The target is a 3-hydroxyacyl-ACP dehydratase from Bacteroidales, an enzyme of bacterial fatty acid synthesis, and the sequence used may represent a single domain. The site addressed by the binder, a 117-residue nanobody, comprises exposed strands, their adjoining loops and the end of a helix.

Target sequence: MLLNSYFEITNKVATDDGFRYSVKLNPDHEVYKGHFPGMPVCPGVCSTQMIRECIQEATGVKLLISELKQVKFSSLITPNENPNLDIVFSLSDEGDSYKTKCTIESGDTTFLTLKGELKKMQ

Starting nanobody: QVQLQESGGGLVQAGGSLRLSCAASGSISNINVLGWYRQAPGKQRELVAVIAYRVINYADSVKGRFTISRDNAKNTVYLQMDSLRPEDTAVYYCNAKRSPGSPESYWGQGTQVTVSS

Structure prediction before any mutation:
């Protein structure tokens, strides 16, 4: 559970193509212990879990990542330098799952691009 | 096919309230985007309020005065309009679509709201 510990949601917008969730990272989170001293870097697994948790917030459906078809890490996320991020995602409802395309970005910088599928737990 | 029918429009004095309803014929179980739009004479149709899954957004001009809601048991979406102003005068349309970005959407025929000073 990363929401309200690793990050918080500061804004939610439904767009024509999907959603834009604005989030603020907590650079003092325990997960950064053991990383480079004085220069925290977001682990990739935390980024994918943050995406899942935002999609759960938008849909109200408990989800598990069932497939990651593409994950591209374009830049390191450093929470001290880029604490405010936008998670931009689309959803296609497949019945028992959602297909998603997602980016994590700040301004003109893209940090992560993801295509995947999430199974509905209910 | 989903067919939408708006109701609840009318003439109201500034400061008053109206509640618009949009009844859907057919199932809305796979309809995840429901919204209200409005069009004043000589203007383009504009978004008033939308529910996309659990995310709700309002046009800035109506925030704090209008509330969108849905009742899935009745296949109905509502727009509660409080503190009405003459600039809210428009034809109000209900819109439904499967998901954000869907090319197909369903529109009602509209209901007139007129706010007099």
């Amino acid at each position: 559970m990363l929401l309200n510990s690793y990050f918080e949601i500061t804004n939610k917008v439904a767009t024509d193509d999907g959603f834009r969730y604005s989030v603020k990272l907590n650079p003092d989170h325990e997960v950064y212990k053991g990383h480079f001293p004085g220069m925290p870097v977001c682990p990739g697994v935390c980024s994918t879990q943050m995406i899942r948790e935002c999609i759960q917030e938008a849909t109200g459906v408990k989800l598990l990542i069932s497939e990651l078809k593409q994950v591209k890490f374009s830049s390191l996320i450093t929470p001290n330098e880029n604490p405010n991020l936008d998670i931009v995602f689309s959803l296609s409802d497949e019945g028992d799952s959602y297909k998603t395309k997602c980016t994590i970005e700040s301004g003109d910088t893209t940090f992560l691009t993801l295509k995947g599928e999430l199974k509905k737990m209910q | 096919q989903v067919q939408l029918q708006e109701s609840g429009g009318g003439l109201v004095q500034a400061g008053g309230s109206l509640r618009l309803s949009c009844a859907a014929s057919g199932s809305i179980s796979n309809i995840n985007v429901l919204g209200w739009y409005r069009q004043a004479p000589g203007k383009q149709r504009e978004l008033v309020a939308v529910i996309a899954y659990r995310v709700i957004n309002y046009a800035d001009s109506v925030k704090g005065r209008f509330t969108i809601s849905r009742d899935n048991a009745k296949n109905t979406v509502y727009l509660q309009m409080d503190s009405l102003r003459p600039e809210d005068t428009a034809v109000y349309y209900c819109n439904a679509k499967r998901s954000p970005g869907s090319p197909e959407s369903y529109w009602g025929q509209g209901t007139q709201v007129t706010v007099s000073s």

Residues are numbered sequentially along each chain, without an antibody numbering scheme. All structures and outcomes are computed, so each comparison reflects a prediction rather than a measurement.

In the starting design, binder CDR2 residues A52, Y53 and V55 gather around target F19, while binder R54 hydrogen-bonds to the backbone of target A58, and binder N57 to that of target K12 and A14. In CDR3, P100 also rests on target F19, and G101 forms a backbone hydrogen bond with target D16. Each variant is made from, and compared with, the best design so far, termed the incumbent. All mutations are in the binder.

Y53L leaves predicted affinity about the same. The CDR2 tyrosine lies against target F19, T59 and Y98, and leucine retains F19 and T59. An aliphatic side chain appears adequate for this largely nonpolar patch in the starting background, but the mutation is not adopted.

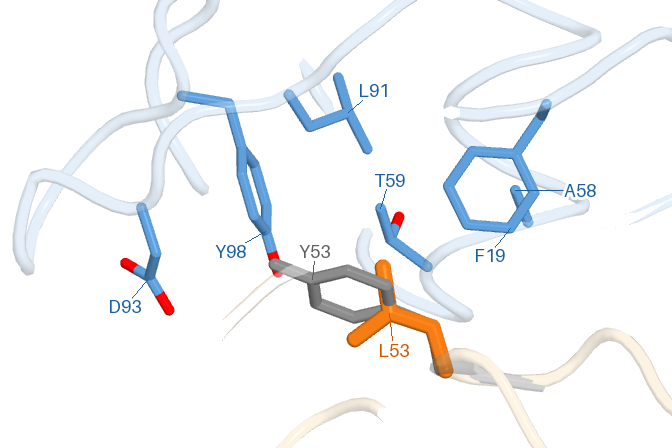
Y53L is shown near target F19, T59 and Y98, with the old side chain gray, the new one orange and target residues blue. Only one of the repeated predictions is pictured each time, with dashes for its possible hydrogen bonds; only those that persist from model to model count as bonds in the text.

Y53Q causes a large predicted loss. With glutamine in place of the ring that meets target F19, T59 and Y98, the complex can no longer be modelled with confidence. A polar amide is plausibly a poor partner for this aromatic surface.

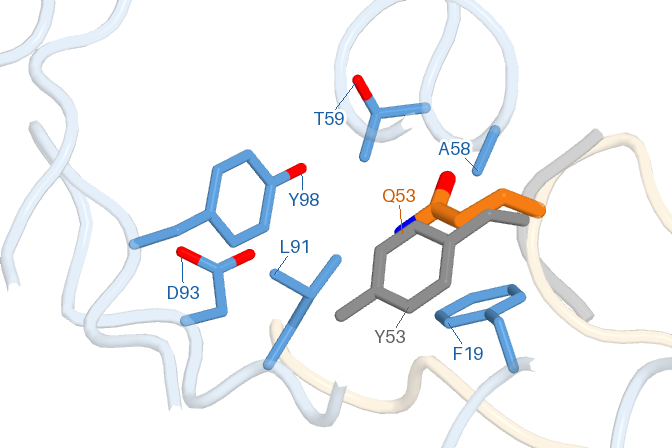
Y53Q is shown with target F19, T59, L91 and Y98.

Y53R is predicted to impair binding severely. This variant also lacks a reliable placement, so no new contacts can be assigned. The cost of burying a charge beside target F19 is a possible cause, and the starting design remains the incumbent.

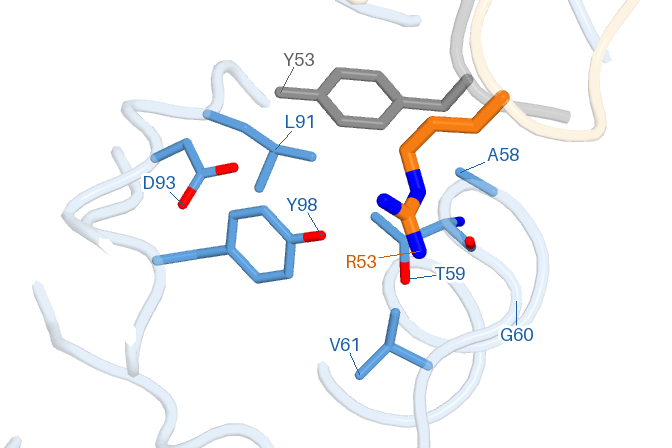
Y53R, overlaid on the earlier design's pose, is shown near target T59, L91, D93 and Y98.

With P100L, predicted affinity increases. Leucine keeps the proline's contacts with target D17, G18 and F19 and extends to A14. Elsewhere, binder N32 gains a hydrogen bond to target D93, and binder N57 settles against target A14. The longer nonpolar side chain probably covers the surface better, although releasing the proline's backbone constraint may also contribute. L100 is carried forward.

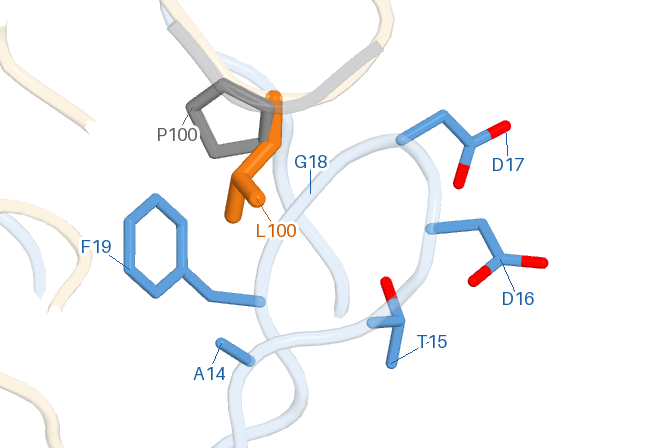
P100L is shown beside the target segment from A14 to F19.

N30R and R54L together give a predicted gain. In CDR1, N30 has no stable partner, whereas R30 reaches target D93, bringing a positive side chain to an acidic one. Binder L54 preserves the arginine's backbone hydrogen bond with target A58 and its contacts with A58, T59 and G60. The contributions cannot be separated, and both mutations enter the incumbent.

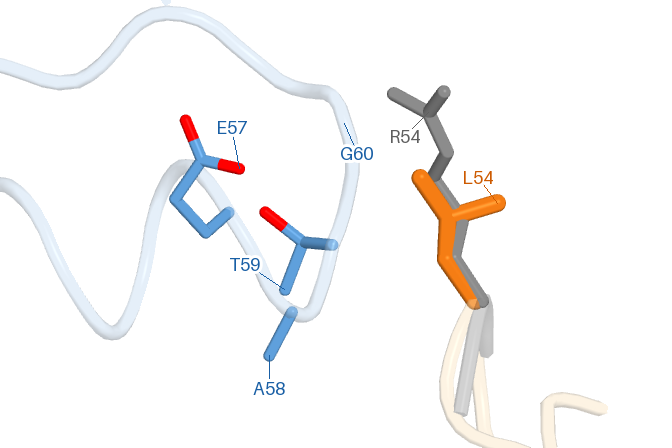
R54L is shown with target E57, A58, T59 and G60.

Y53L, repeated in this background, has no appreciable effect on predicted affinity. The tyrosine now touches target L91 as well as F19, T59 and Y98, while leucine again reaches only F19 and T59. These shared contacts may be the most important part of the patch. The incumbent keeps Y53.

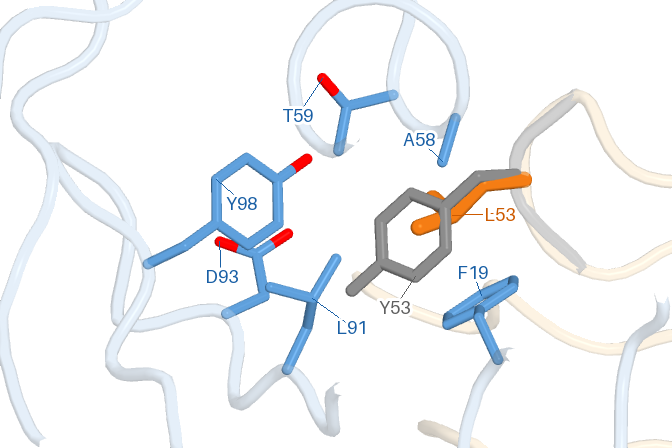
Y53L is shown among target F19, T59, L91 and Y98.

L100V is expected to reduce affinity sharply. Valine still meets target D17, G18 and F19 but falls short of A14, and binder V55 loses target V13. A new salt bridge from binder K97 to target D16 and a hydrogen bond from binder S99 to the target D93 backbone do not compensate. The short, beta-branched side chain probably fills this position inadequately, and L100 stays.

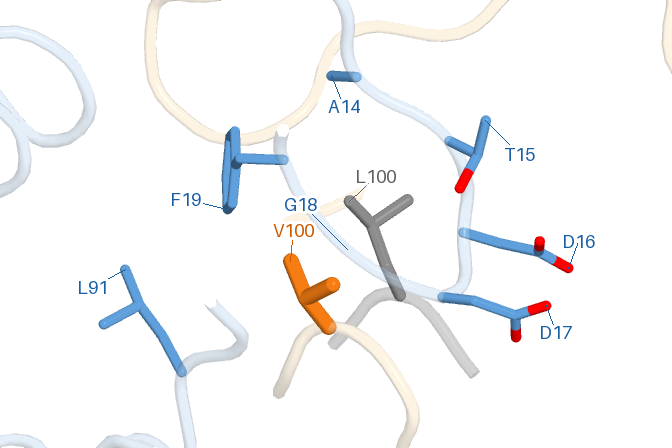
L100V is shown with target A14, D17, G18 and F19.

S99R is predicted to improve binding. The CDR3 serine only grazes target L91, whereas arginine lies against target S92, although binder V55 loses its contact with target K12. The added length appears to let the loop engage a strand that serine scarcely reaches. This variant becomes the incumbent.

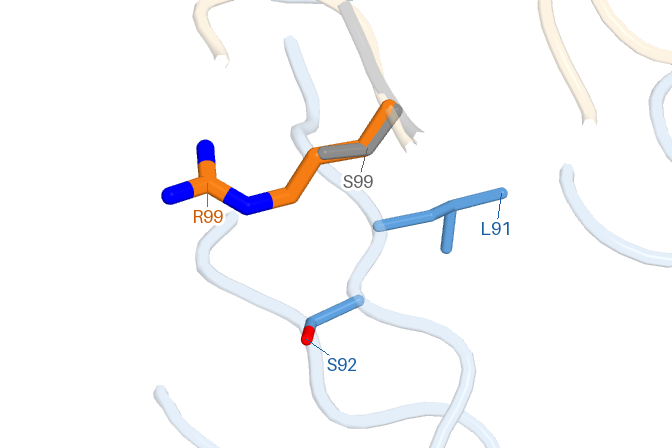
S99R is shown next to target L91 and S92.

When R30Y and N32Y are combined, predicted affinity decreases. Binder R30 contacts target D93 and E94, but Y30 has no persistent partner. Y32 keeps the asparagine's hydrogen bond to target D93 and also leans on that residue. Meanwhile, binder Y53 loses target L91, and binder R99 loses target S92. Either removing a positive charge near the acidic loop or adding bulk at position 32 could be responsible, and neither mutation is kept.

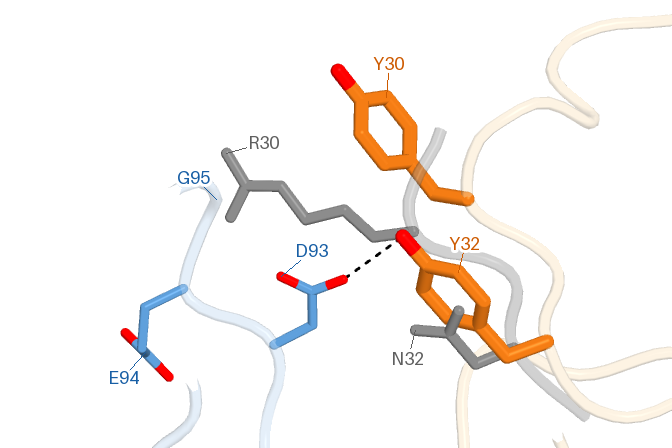
R30Y and N32Y are shown with target D93, E94 and G95.

R98K produces a predicted loss despite conserving the charge. Neither arginine nor lysine at this CDR3 position contacts the target consistently, so direct contacts do not explain the result. Binder R30 does lose target D93, which suggests an indirect effect on loop arrangement. The arginine is retained.

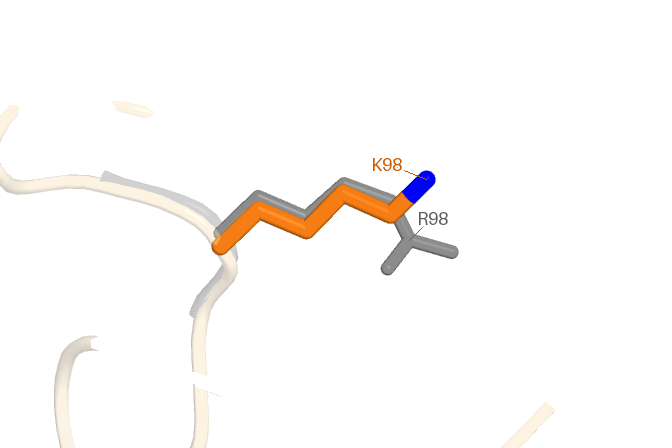
R98K is shown alone, with no target residue close enough to be drawn.

Y53L, now made in the incumbent carrying R99, is expected to reduce affinity. Leucine once more keeps target F19 and T59 and gives up L91 and Y98. The same exchange is neutral before S99R, so these contacts alone do not account for the difference. Tolerance of a mutation seems to depend on the rest of the binder, and Y53 remains.

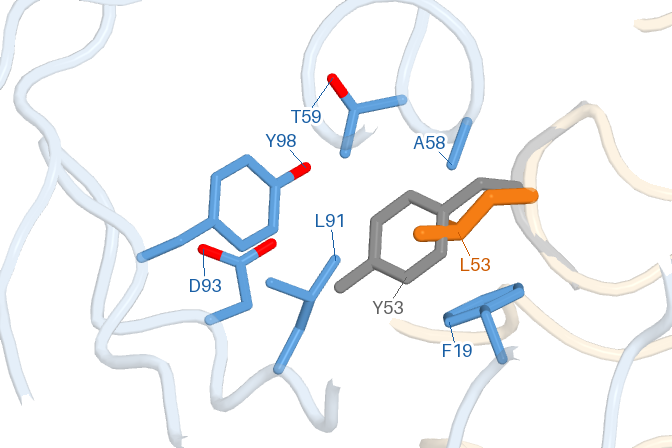
Y53L is shown with target F19, A58, T59, L91, D93 and Y98.

N57I leads to a large predicted loss. The CDR2 asparagine touches target V13 and A14 and hydrogen-bonds to the A14 backbone. Isoleucine keeps only a packing contact with A14, and binder V55 also loses target V13 and A14. A hydrocarbon side chain cannot satisfy the polar backbone of an exposed strand, which is a likely reason for the loss. The mutation is discarded.

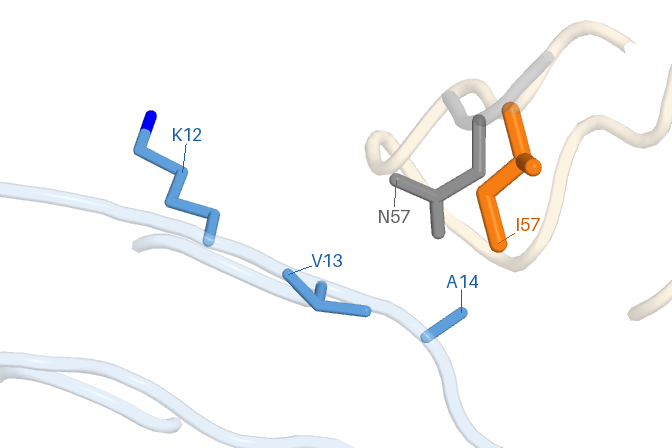
N57I is shown beside target K12, V13 and A14.

Predicted affinity is essentially unchanged by L100Y. Tyrosine gives up the leucine's contact with target A14, keeps D17, G18 and F19, and adds D16 and L91. It also hydrogen-bonds to the backbone of target T15 and G18, and its own backbone pairs with that of D93. Binder Y53 and R99 gain hydrogen bonds to target D93, and binder V55 regains target K12. However, binder R30 and N32 both lose target D93, and Y53 loses target L91. The changes apparently offset one another, so the incumbent keeps L100.

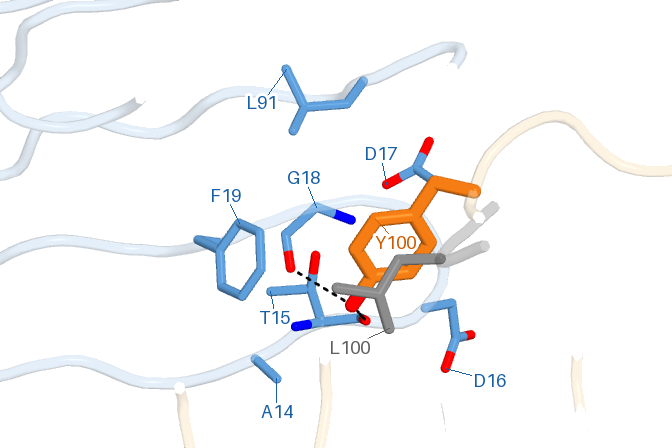
L100Y is shown with target A14 to F19 and L91, with the old binder overlaid on the new pose.

N57T is expected to enhance affinity. Threonine preserves the hydrogen bond to the target A14 backbone but lacks the asparagine's packing against V13 and A14, and binder V55 also loses target A14. Taken with N57I, this suggests that the polar interaction matters more here than packing, although the contacts do not show why threonine surpasses asparagine. T57 joins the incumbent.

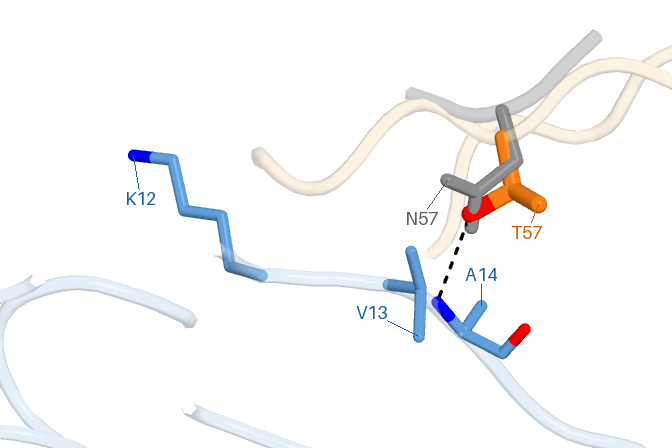
N57T is shown alongside target K12, V13 and A14.

Combining R98N with L100V greatly decreases predicted affinity. Binder R98 has only a marginal contact with target D93, and N98 has no lasting one. V100 keeps target G18 and F19 but loses A14 and D17. L100V alone causes a large predicted loss in an earlier background and may suffice here, leaving the effect of R98N unresolved. Neither is carried forward.

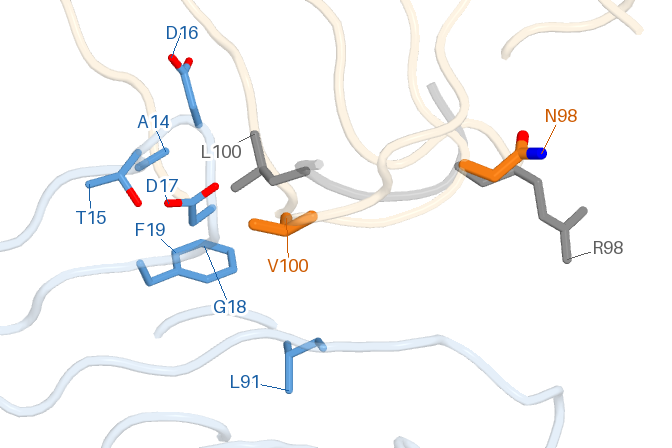
L100V and R98N are shown with target A14 to F19 and L91.

L54Y with T57S is predicted to impair binding substantially. Y54 retains the backbone hydrogen bond with target A58 and the contacts with T59 and G60, but lacks the leucine's packing against A58. S57 still hydrogen-bonds to the target A14 backbone, and binder V55 regains target A14. These modest changes do not readily explain so large an effect. A poorly fitting ring or the missing threonine methyl could each contribute, and the incumbent stands.

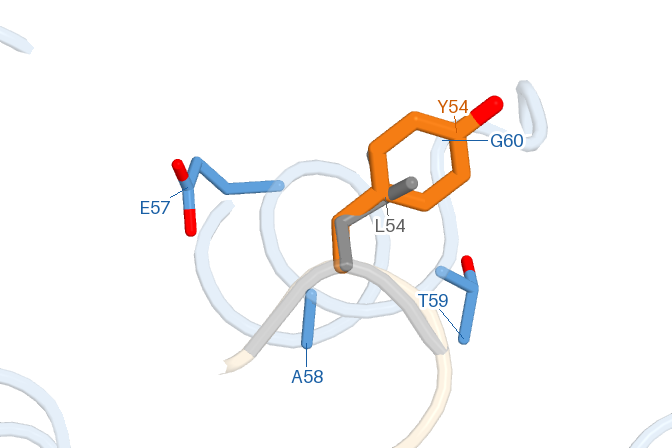
L54Y is shown near target E57, A58, T59 and G60.

Y53N and R98N jointly give a large predicted loss. In the incumbent, binder Y53 sits against target F19, T59, L91 and Y98, and binder R98 brushes target D93, but the variant yields no dependable model of the complex. The result resembles those for Y53Q and Y53R, although R98N may share responsibility. Both mutations are rejected.

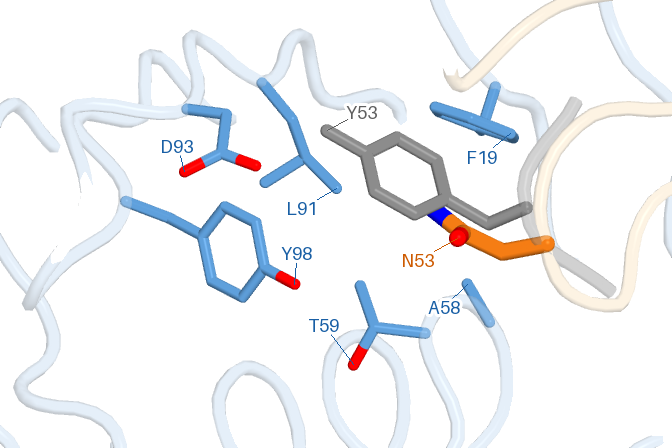
Y53N, overlaid on the earlier design's pose, is shown with target F19, T59, L91 and Y98.

The best design overall carries N30R, R54L, N57T, S99R and P100L. It shows a large predicted gain over the starting nanobody, and its interface is modelled with confidence.

Final nanobody: QVQLQESGGGLVQAGGSLRLSCAASGSISRINVLGWYRQAPGKQRELVAVIAYLVITYADSVKGRFTISRDNAKNTVYLQMDSLRPEDTAVYYCNAKRRLGSPESYWGQGTQVTVSS

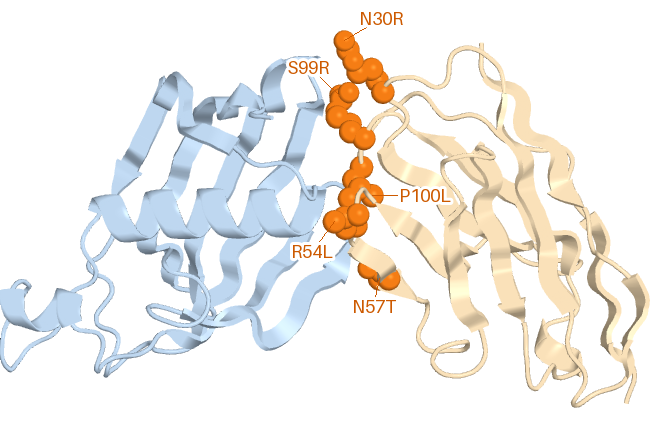
The whole final complex is shown with the target pale blue, the binder pale orange and the side chains that differ from the start as orange spheres.

Against this target, the predictions favor a nonpolar cluster around target F19, supplied by binder A52, Y53, V55 and L100. Position 53 is best served by tyrosine, with leucine tolerated only in some backgrounds. Position 100 suits a side chain with reach, such as leucine or, with different contacts, tyrosine. Around this cluster, the favored design hydrogen-bonds to the target backbone at A58 through binder L54, at D16 through binder G101, and at A14 through a small polar residue at binder position 57, preferably threonine. At the periphery, binder N32 hydrogen-bonds to target D93 and binder R99 rests on target S92. Binder R30 and L54 are supported as a pair, although R30 has no stable contact in the final model, and binder R98 appears worth keeping despite its minimal contact.

The predictions disfavor glutamine or arginine at binder position 53, valine or proline at 100, isoleucine at 57 and lysine at 98. They also disfavor the combinations R30Y with N32Y, L54Y with T57S, and Y53N with R98N, in which the individual effects remain unresolved.